# Designing a nanobody against CheW

A glutamate on a strand of the chemotaxis protein CheW, from Nevskiaceae, marked the site studied here: two loops of the starting nanobody, CDR1 and CDR3, met at its side chain.

Target sequence: MSGARRDDQSLSRWVCFELAGQLYGLPISGVQEVLADISIEPVPGTTPLVLGVINLRGNVVTVLDLRRHFGFPAVQDAQTRIIVVDHGSEALGLCVDRVADVRKLAEGAIKPAPAAGGGAAEAGIRGMVSRSGELLTLLDPARLLAELPLLV

Starting nanobody: QVQLQESGGGLVQAGDSLRLSCAASGRTESRKAMGWFRQAPGKEREFVAGIRWSSGSTHYADFVKGRFTISRDNVKNTVYLQMNSLKPEDTAVYYCAANNLDLDPTNELDYQYWGQGTQVTVSS

Predicted structure:
Amino acid sequence: MSGARRDDQSLSRWVCFELAGQLYGLPISGVQEVLADISIEPVPGTTPLVLGVINLRGNVVTVLDLRRHFGFPAVQDAQTRIIVVDHGSEALGLCVDRVADVRKLAEGAIKPAPAAGGGAAEAGIRGMVSRSGELLTLLDPARLLAELPLLV
Amino acid sequence: QVQLQESGGGLVQAGDSLRLSCAASGRTESRKAMGWFRQAPGKEREFVAGIRWSSGSTHYADFVKGRFTISRDNVKNTVYLQMNSLKPEDTAVYYCAANNLDLDPTNELDYQYWGQGTQVTVSS
């Protein structure tokens, strides 16, 4: 009911998180939950992007390393979180450095990512927002996940 | 995929107490926090009280601290707001909310699921 006072066609909410000190966002509507302190079980024969699986209340959920997707070294510590997102009829876990906050953004404030031979579109980047000196990179989950090989 | 149903609102006089309840159903096992918000006519919705589900830690807005108490019943999947020493300024629609994001329980934007609200009217 955030829409009790919103212009609902022009505003959307984004779950903001960090990878290697930089801010990213996912649409809140596709986020099921955020997990902390859960063991990821490695799965042999998967790509390096796949960290492993978790047992989420009896369901096996594949966990992907977003650091590796964007070319950063893998890192986990006490702040590490798994963002569980919708993927078709199933769920996927996205491992991130930390979850920061939720932000409401106007669609008109989203600027295109710099064109660099199509790399932004292939990486799953919808666009960017700059505010108060912070750059927020917005992800398109459908595009982000569409090219990922899942060998689980 | 969480449904929330508030109850316990009504018309009371200044100085009275009232207890609100919020029953959660659906995918409740994902819940990280629940909270109460209120909206008076012509005003922005504002945080009242919140509780982190696993730890039980509670948070209160400054204007209600000391008069209101949030609590939970994990077995019934229910959160309560005990409101004592009610004032006419407490008149509002009270909303129950829940989030699965393990974030600040005081921030309205973090709440994914909302009840329809229950009216509390405090007459002088």

All structures and changes in binding were predicted by computation, and none was checked by experiment. Numbering runs sequentially along each chain, without an antibody scheme. Target residues are labelled CheW, and all others belong to the nanobody.

In the starting model, Lys32 of CDR1 formed a salt bridge with that glutamate, CheW Glu33, while Glu29 paired with CheW Arg57. In CDR3, Asn100 made a backbone-to-backbone hydrogen bond with CheW Val34, and Leu101, Leu103 and Leu109 rested on CheW valines. Each round mutated the best design so far, called the working design.

## Round 1: p.Lys32Gly/p.Leu103Pro

The p.Lys32Gly/p.Leu103Pro variant's predicted engagement with CheW faded sharply. Lys32 had paired with CheW Glu33 and hydrogen-bonded to the CheW Val34 backbone, while Leu103 had lain against CheW Val99 and Asp101. The variant could not be placed reliably on the target. Glycine removes the charged side chain and proline restricts the backbone, so either could have been responsible. The starting design was retained.

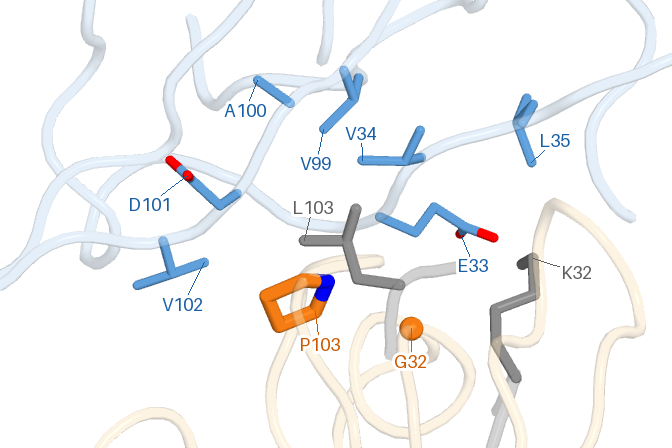
p.Lys32Gly/p.Leu103Pro, with old side chains in gray, new ones in orange, and CheW residues including Glu33, Val34, Val99 and Asp101 in blue. The close-ups each come from a single predicted structure, whose polar contacts are dashed; the text follows the consensus of the predictions, so the two can differ.

## Round 2: p.Ser30His/p.Asp102Glu

Against CheW, p.Ser30His/p.Asp102Glu was computed to be strongly unfavorable. In CDR1, His30 kept the serine's hydrogen bonds to CheW Glu33 and Arg57. In CDR3, Asp102 had only grazed CheW Val34, Ala36 and Arg81, and Glu102 found no lasting partner. These small differences did not explain the result, and the pair was dropped.

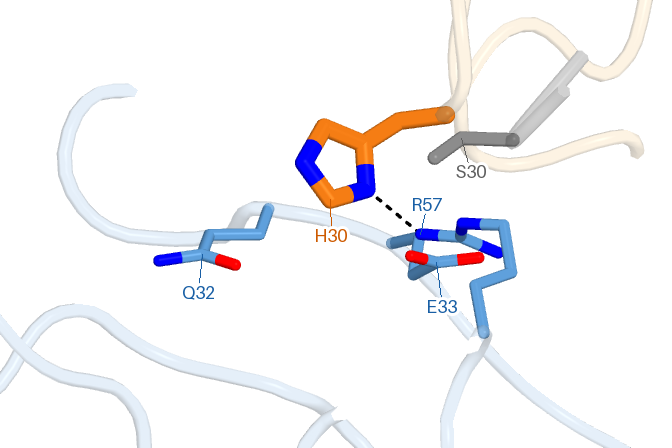
p.Ser30His beside CheW Gln32, Glu33 and Arg57.

## Round 3: p.Lys32Ile

The mutation p.Lys32Ile was highly unfavorable for predicted binding and was discarded. Isoleucine, uncharged and branched, lost the salt bridge to CheW Glu33 and the bond to the CheW Val34 backbone. Arg27 gained a hydrogen bond to CheW Gln32, but Ser30, Asn100 and Leu109 all gave up contacts. This suggested that the lysine's charge and reach helped seat both loops.

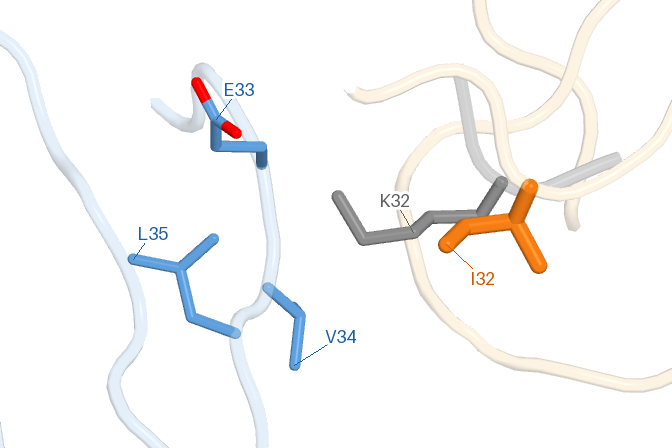
p.Lys32Ile beside CheW Glu33, Val34 and Leu35.

## Round 4: p.Ser30Ala

The p.Ser30Ala variant was predicted to bind more avidly than the working design, and replaced it. Alanine still leaned on CheW Glu33 but lacked the serine's hydrogen bonds to CheW Glu33 and Arg57. A polar group must shed water to enter an interface, and perhaps this hydroxyl's bonds had not repaid that cost.

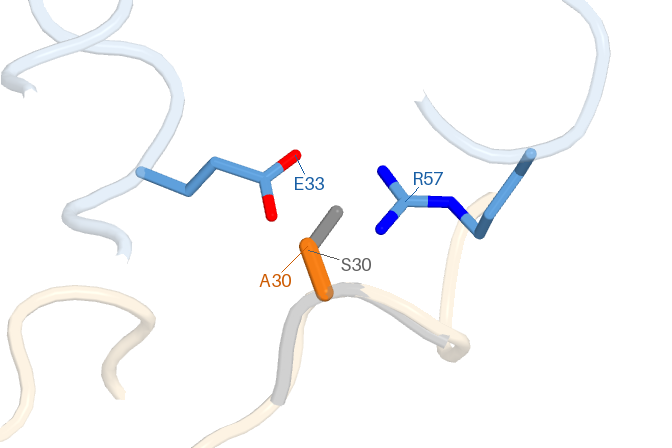
p.Ser30Ala with CheW Glu33 and Arg57.

## Round 5: p.Tyr111Val

The p.Tyr111Val variant was expected to show far weaker binding than the working design and was set aside. Tyr111 in CDR3 had bonded to CheW Arg13 through its own backbone, and with valine no dependable binding arrangement emerged. Valine has the same backbone groups, so that contact alone did not explain the loss. The aromatic ring may have supported the loop's shape.

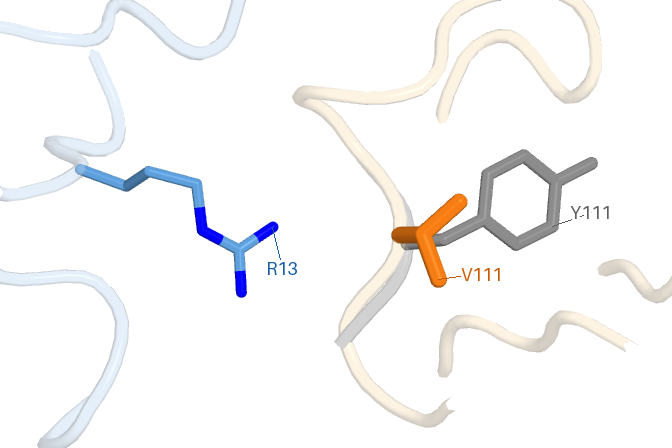
p.Tyr111Val laid onto the earlier design's pose, near CheW Arg13.

## Round 6: p.Gln112Leu

Compared with the working design, p.Gln112Leu was modelled as much weaker and was not kept. Leucine preserved this CDR3 position's contact with CheW Ile28, but could not replace the amide's hydrogen bond to the CheW Val31 backbone. Lys32 also came near the similarly charged CheW Arg57. Nonpolar contact alone seemed insufficient here.

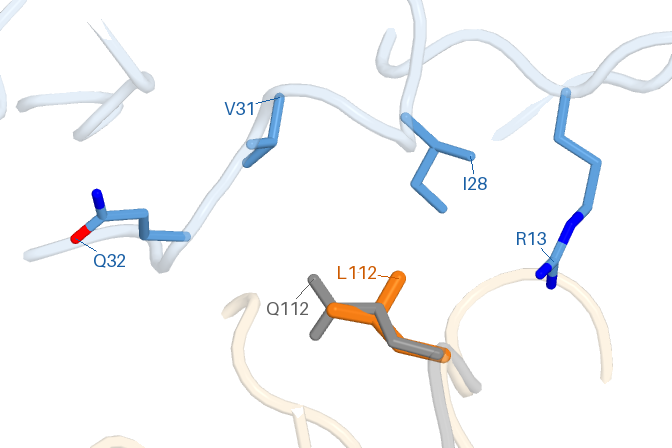
p.Gln112Leu among CheW Arg13, Ile28, Val31 and Gln32.

## Round 7: p.Ala30Val

With p.Ala30Val, predicted engagement faded, so alanine stayed. Valine touched CheW Glu33 as alanine had, but other contacts rearranged. Asn100 took over from Gln112 in bonding to the CheW Val31 backbone, Asp102 gained a salt bridge with CheW Arg81, and Lys32 approached CheW Arg57. Branching close to the backbone may have nudged the loops into a poorer fit.

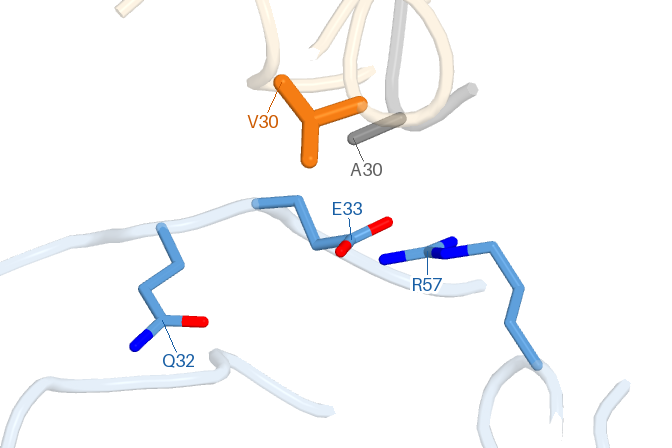
p.Ala30Val beside CheW Gln32, Glu33 and Arg57.

## Round 8: p.Glu29Ile

Against CheW, p.Glu29Ile was computed to be very unfavorable and was rejected. In the working design, Glu29 lay against CheW Arg57, though without its initial salt bridge. Isoleucine kept that contact, but Lys32 lost its salt bridge to CheW Glu33 and Leu103 left CheW Val99. A negative charge beside the arginine may have helped keep CDR1 aligned.

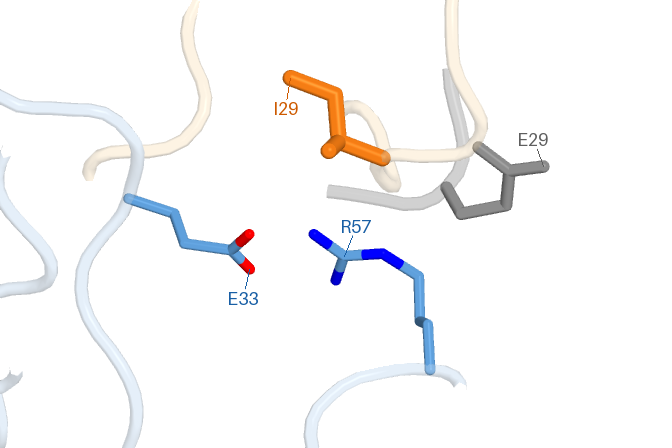
p.Glu29Ile with CheW Glu33 and Arg57.

## Round 9: p.Ala30Gln/p.Asp110Asn

The pair p.Ala30Gln/p.Asp110Asn was favorable for predicted binding, and both mutations entered the working design. Gln30 remained against CheW Glu33 and added hydrogen bonds to CheW Gln32 and Glu33. In CDR3, Asp110 had brushed CheW Asp101 and Val102, whereas Asn110 brushed only the valine. The gain could have come from the new bonds or from removing a negative charge near CheW Asp101, since neither mutation was tested alone.

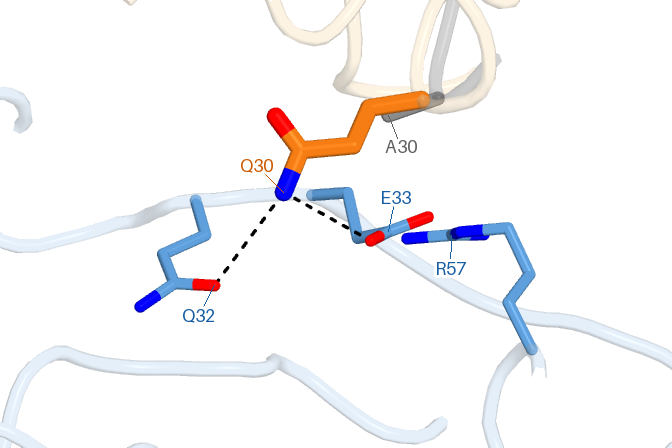
p.Ala30Gln beside CheW Gln32, Glu33 and Arg57.

## Round 10: p.Gln30Asn/p.Leu101Met

The p.Gln30Asn/p.Leu101Met variant was predicted to bind far less avidly than the working design and was dropped. The shorter Asn30 still bonded to CheW Glu33 but no longer to CheW Gln32. Met101 met CheW Val15, Ile28 and Val34, just as leucine had. Shorter reach or methionine's greater flexibility might have been costly, but their effects could not be separated.

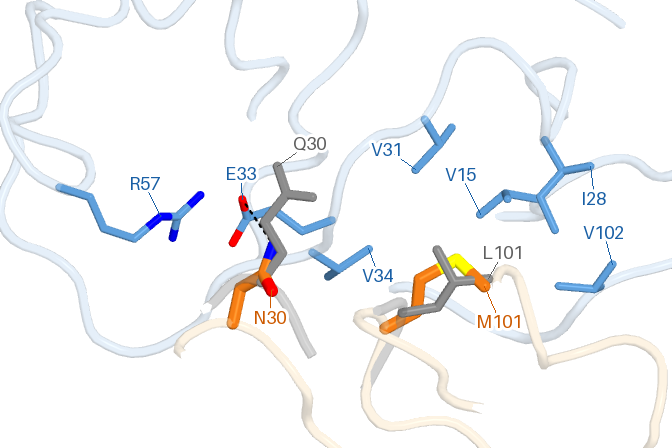
p.Gln30Asn/p.Leu101Met with CheW residues including Val15, Ile28, Glu33 and Val34.

## Round 11: p.Arg27Tyr

The p.Arg27Tyr variant was expected to show weaker binding than the working design, so arginine stayed. Arg27 in CDR1 had sat near CheW Arg57, a potentially repulsive pairing. Tyrosine removed that charge but made no stable contact, and Gln30 lost its hydrogen bonds to CheW Gln32 and Glu33. Any electrostatic relief was apparently outweighed by disturbance along the loop.

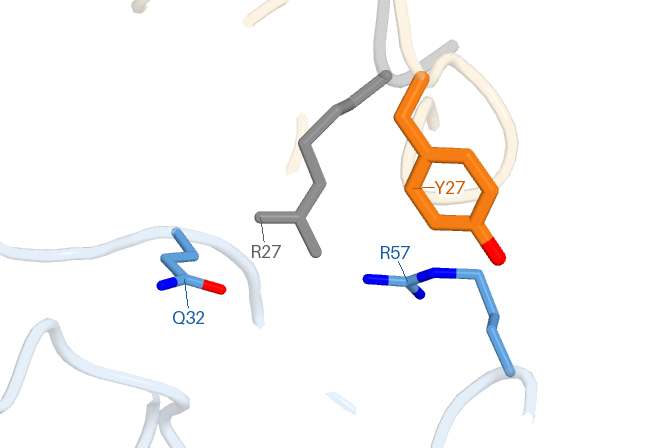
p.Arg27Tyr near CheW Gln32 and Arg57.

## Round 12: p.Glu29Phe

Relative to the working design, p.Glu29Phe was modelled as far weaker and was discarded. Phenylalanine did not maintain the contact with CheW Arg57, and Gln30 lost its hold on CheW Gln32 and Glu33. As with isoleucine, a nonpolar replacement disrupted other residues' contacts, supporting the inference that Glu29 positioned CDR1.

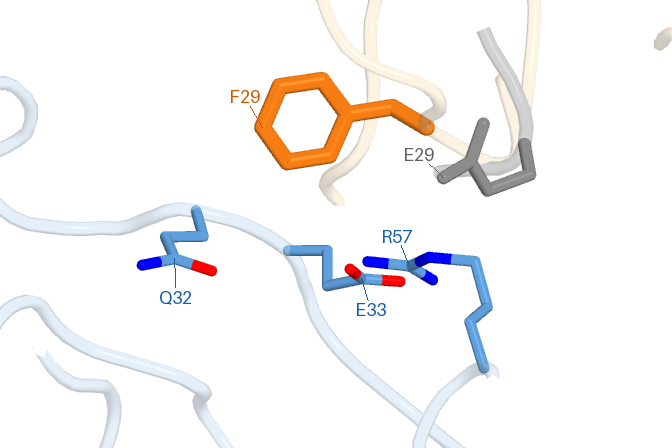
p.Glu29Phe near CheW Gln32, Glu33 and Arg57.

## Round 13: p.Gln30Lys

The p.Gln30Lys variant's predicted engagement declined, and glutamine was retained. Lysine still bonded to CheW Gln32 and lay against CheW Glu33, but it lost the hydrogen bond to that glutamate and formed no salt bridge. The nanobody also shifted on the target. With Lys32 and CheW Arg57 nearby, another positive charge may have been hard to accommodate.

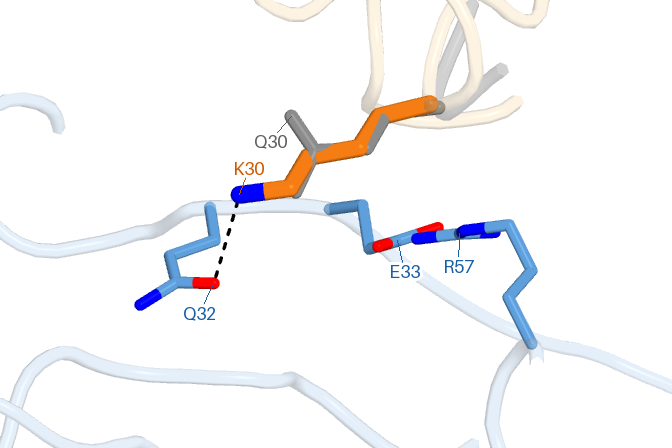
p.Gln30Lys beside CheW Gln32, Glu33 and Arg57.

## Round 14: p.Asn99Gln

Against CheW, p.Asn99Gln was computed to be favorable and joined the working design. Neither amide at this CDR3 position touched the target consistently, so the effect was probably indirect, through loop shape. Leu103 gained contact with CheW Ala100, and Asn107 hydrogen-bonded to CheW Asp101. In exchange, Asp104 approached that same acidic residue, Gln30 lost its bond to CheW Gln32, and Leu101 withdrew from CheW Val15 and Ile28. The contacts alone did not show why the trade paid off.

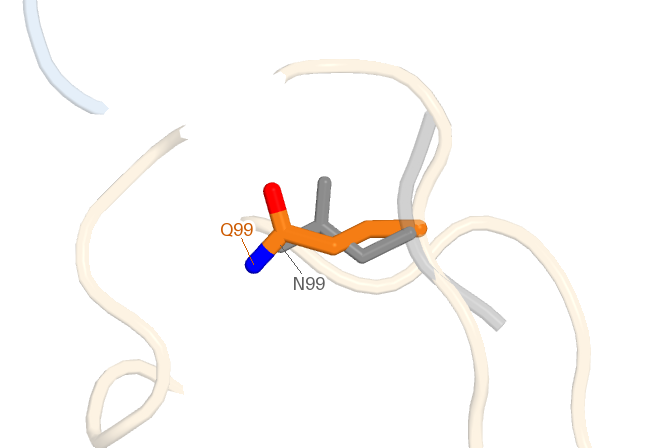
p.Asn99Gln, with no CheW residue close enough to be drawn.

## Round 15: p.Leu101Gly

The mutation p.Leu101Gly was highly unfavorable for predicted binding and was not kept. Leu101 had still covered CheW Val34, and without its side chain the model found no convincing placement. Glycine probably both removed hydrophobic contact and loosened the backbone next to Asn100.

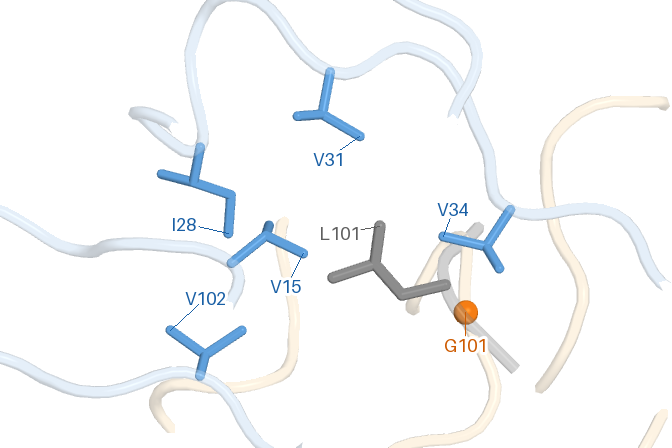
p.Leu101Gly laid onto the earlier design's pose, with CheW Val15, Ile28, Val31, Val34 and Val102.

## Round 16: p.Asn107Arg/p.Gln112Leu

The p.Asn107Arg/p.Gln112Leu variant was predicted to bind less avidly than the working design and was dropped. In CDR3, Arg107 exchanged the asparagine's hydrogen bond to CheW Asp101 for one to the CheW Val102 backbone. Leu112 again kept CheW Ile28 but lost the CheW Val31 bond. Leu101 regained CheW Val15, Leu103 left CheW Ala100, and the like-charge approaches of Arg27 and Asp104 disappeared. Round 6 made Leu112 a plausible cause, while the arginine's own effect remained unknown.

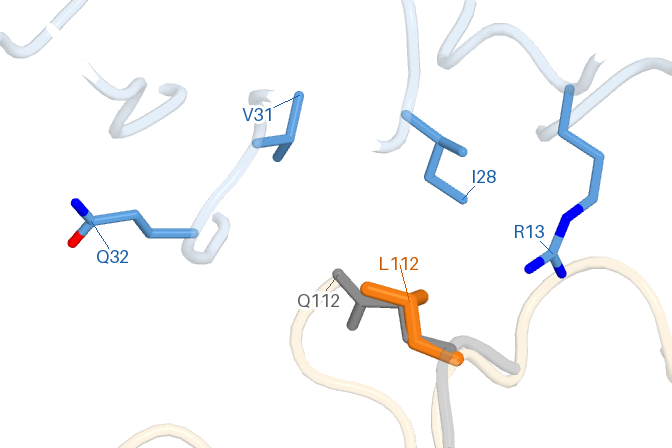
p.Gln112Leu among CheW Arg13, Ile28, Val31 and Gln32.

## The resulting design

The best design was that of round 14, which differed from the start by p.Ser30Gln/p.Asn99Gln/p.Asp110Asn and was predicted to bind far better.

Final sequence: QVQLQESGGGLVQAGDSLRLSCAASGRTEQRKAMGWFRQAPGKEREFVAGIRWSSGSTHYADFVKGRFTISRDNVKNTVYLQMNSLKPEDTAVYYCAAQNLDLDPTNELNYQYWGQGTQVTVSS

Its interface was modelled with confidence. Gln30 and Lys32 converged on CheW Glu33, Asn107 and Asn110 hydrogen-bonded to CheW Asp101, and Asn110 also reached the CheW Val102 backbone.

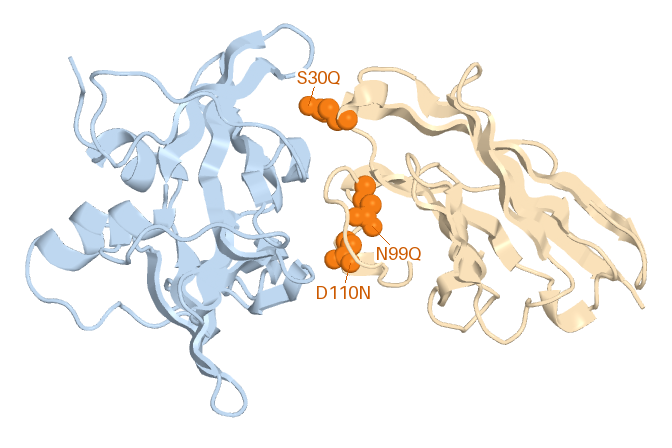
The whole final complex, with CheW pale blue, the nanobody pale orange, and side chains that differ from the start as orange spheres.

## What CheW asked of a binder

Around CheW Glu33 and Arg57, the predictions favored complementary charges in CDR1: lysine at 32 and glutamate at 29. At nanobody position 30, alanine outperformed serine and valine, and glutamine did better still when introduced with Asn110.

In CDR3, they favored leucine at 101 over CheW Val34 and glutamine at 112, which could both touch CheW Ile28 and bond to the CheW Val31 backbone. The preferred model also placed neutral amides beside CheW Asp101, kept Leu103 and Leu109 on CheW Val99 and Val102, and preserved the backbone pairing of Asn100, although these features were not tested individually. Gln99 and Tyr111 were favored too, possibly for shaping the loop.

The predictions argued against nonpolar replacements for Glu29, Lys32 or Gln112, against glycine at 101, and against valine or lysine at 30. They also preferred Arg27 to tyrosine despite its like-charged neighbor on CheW, a reminder to judge each mutation by its effect on the whole interface.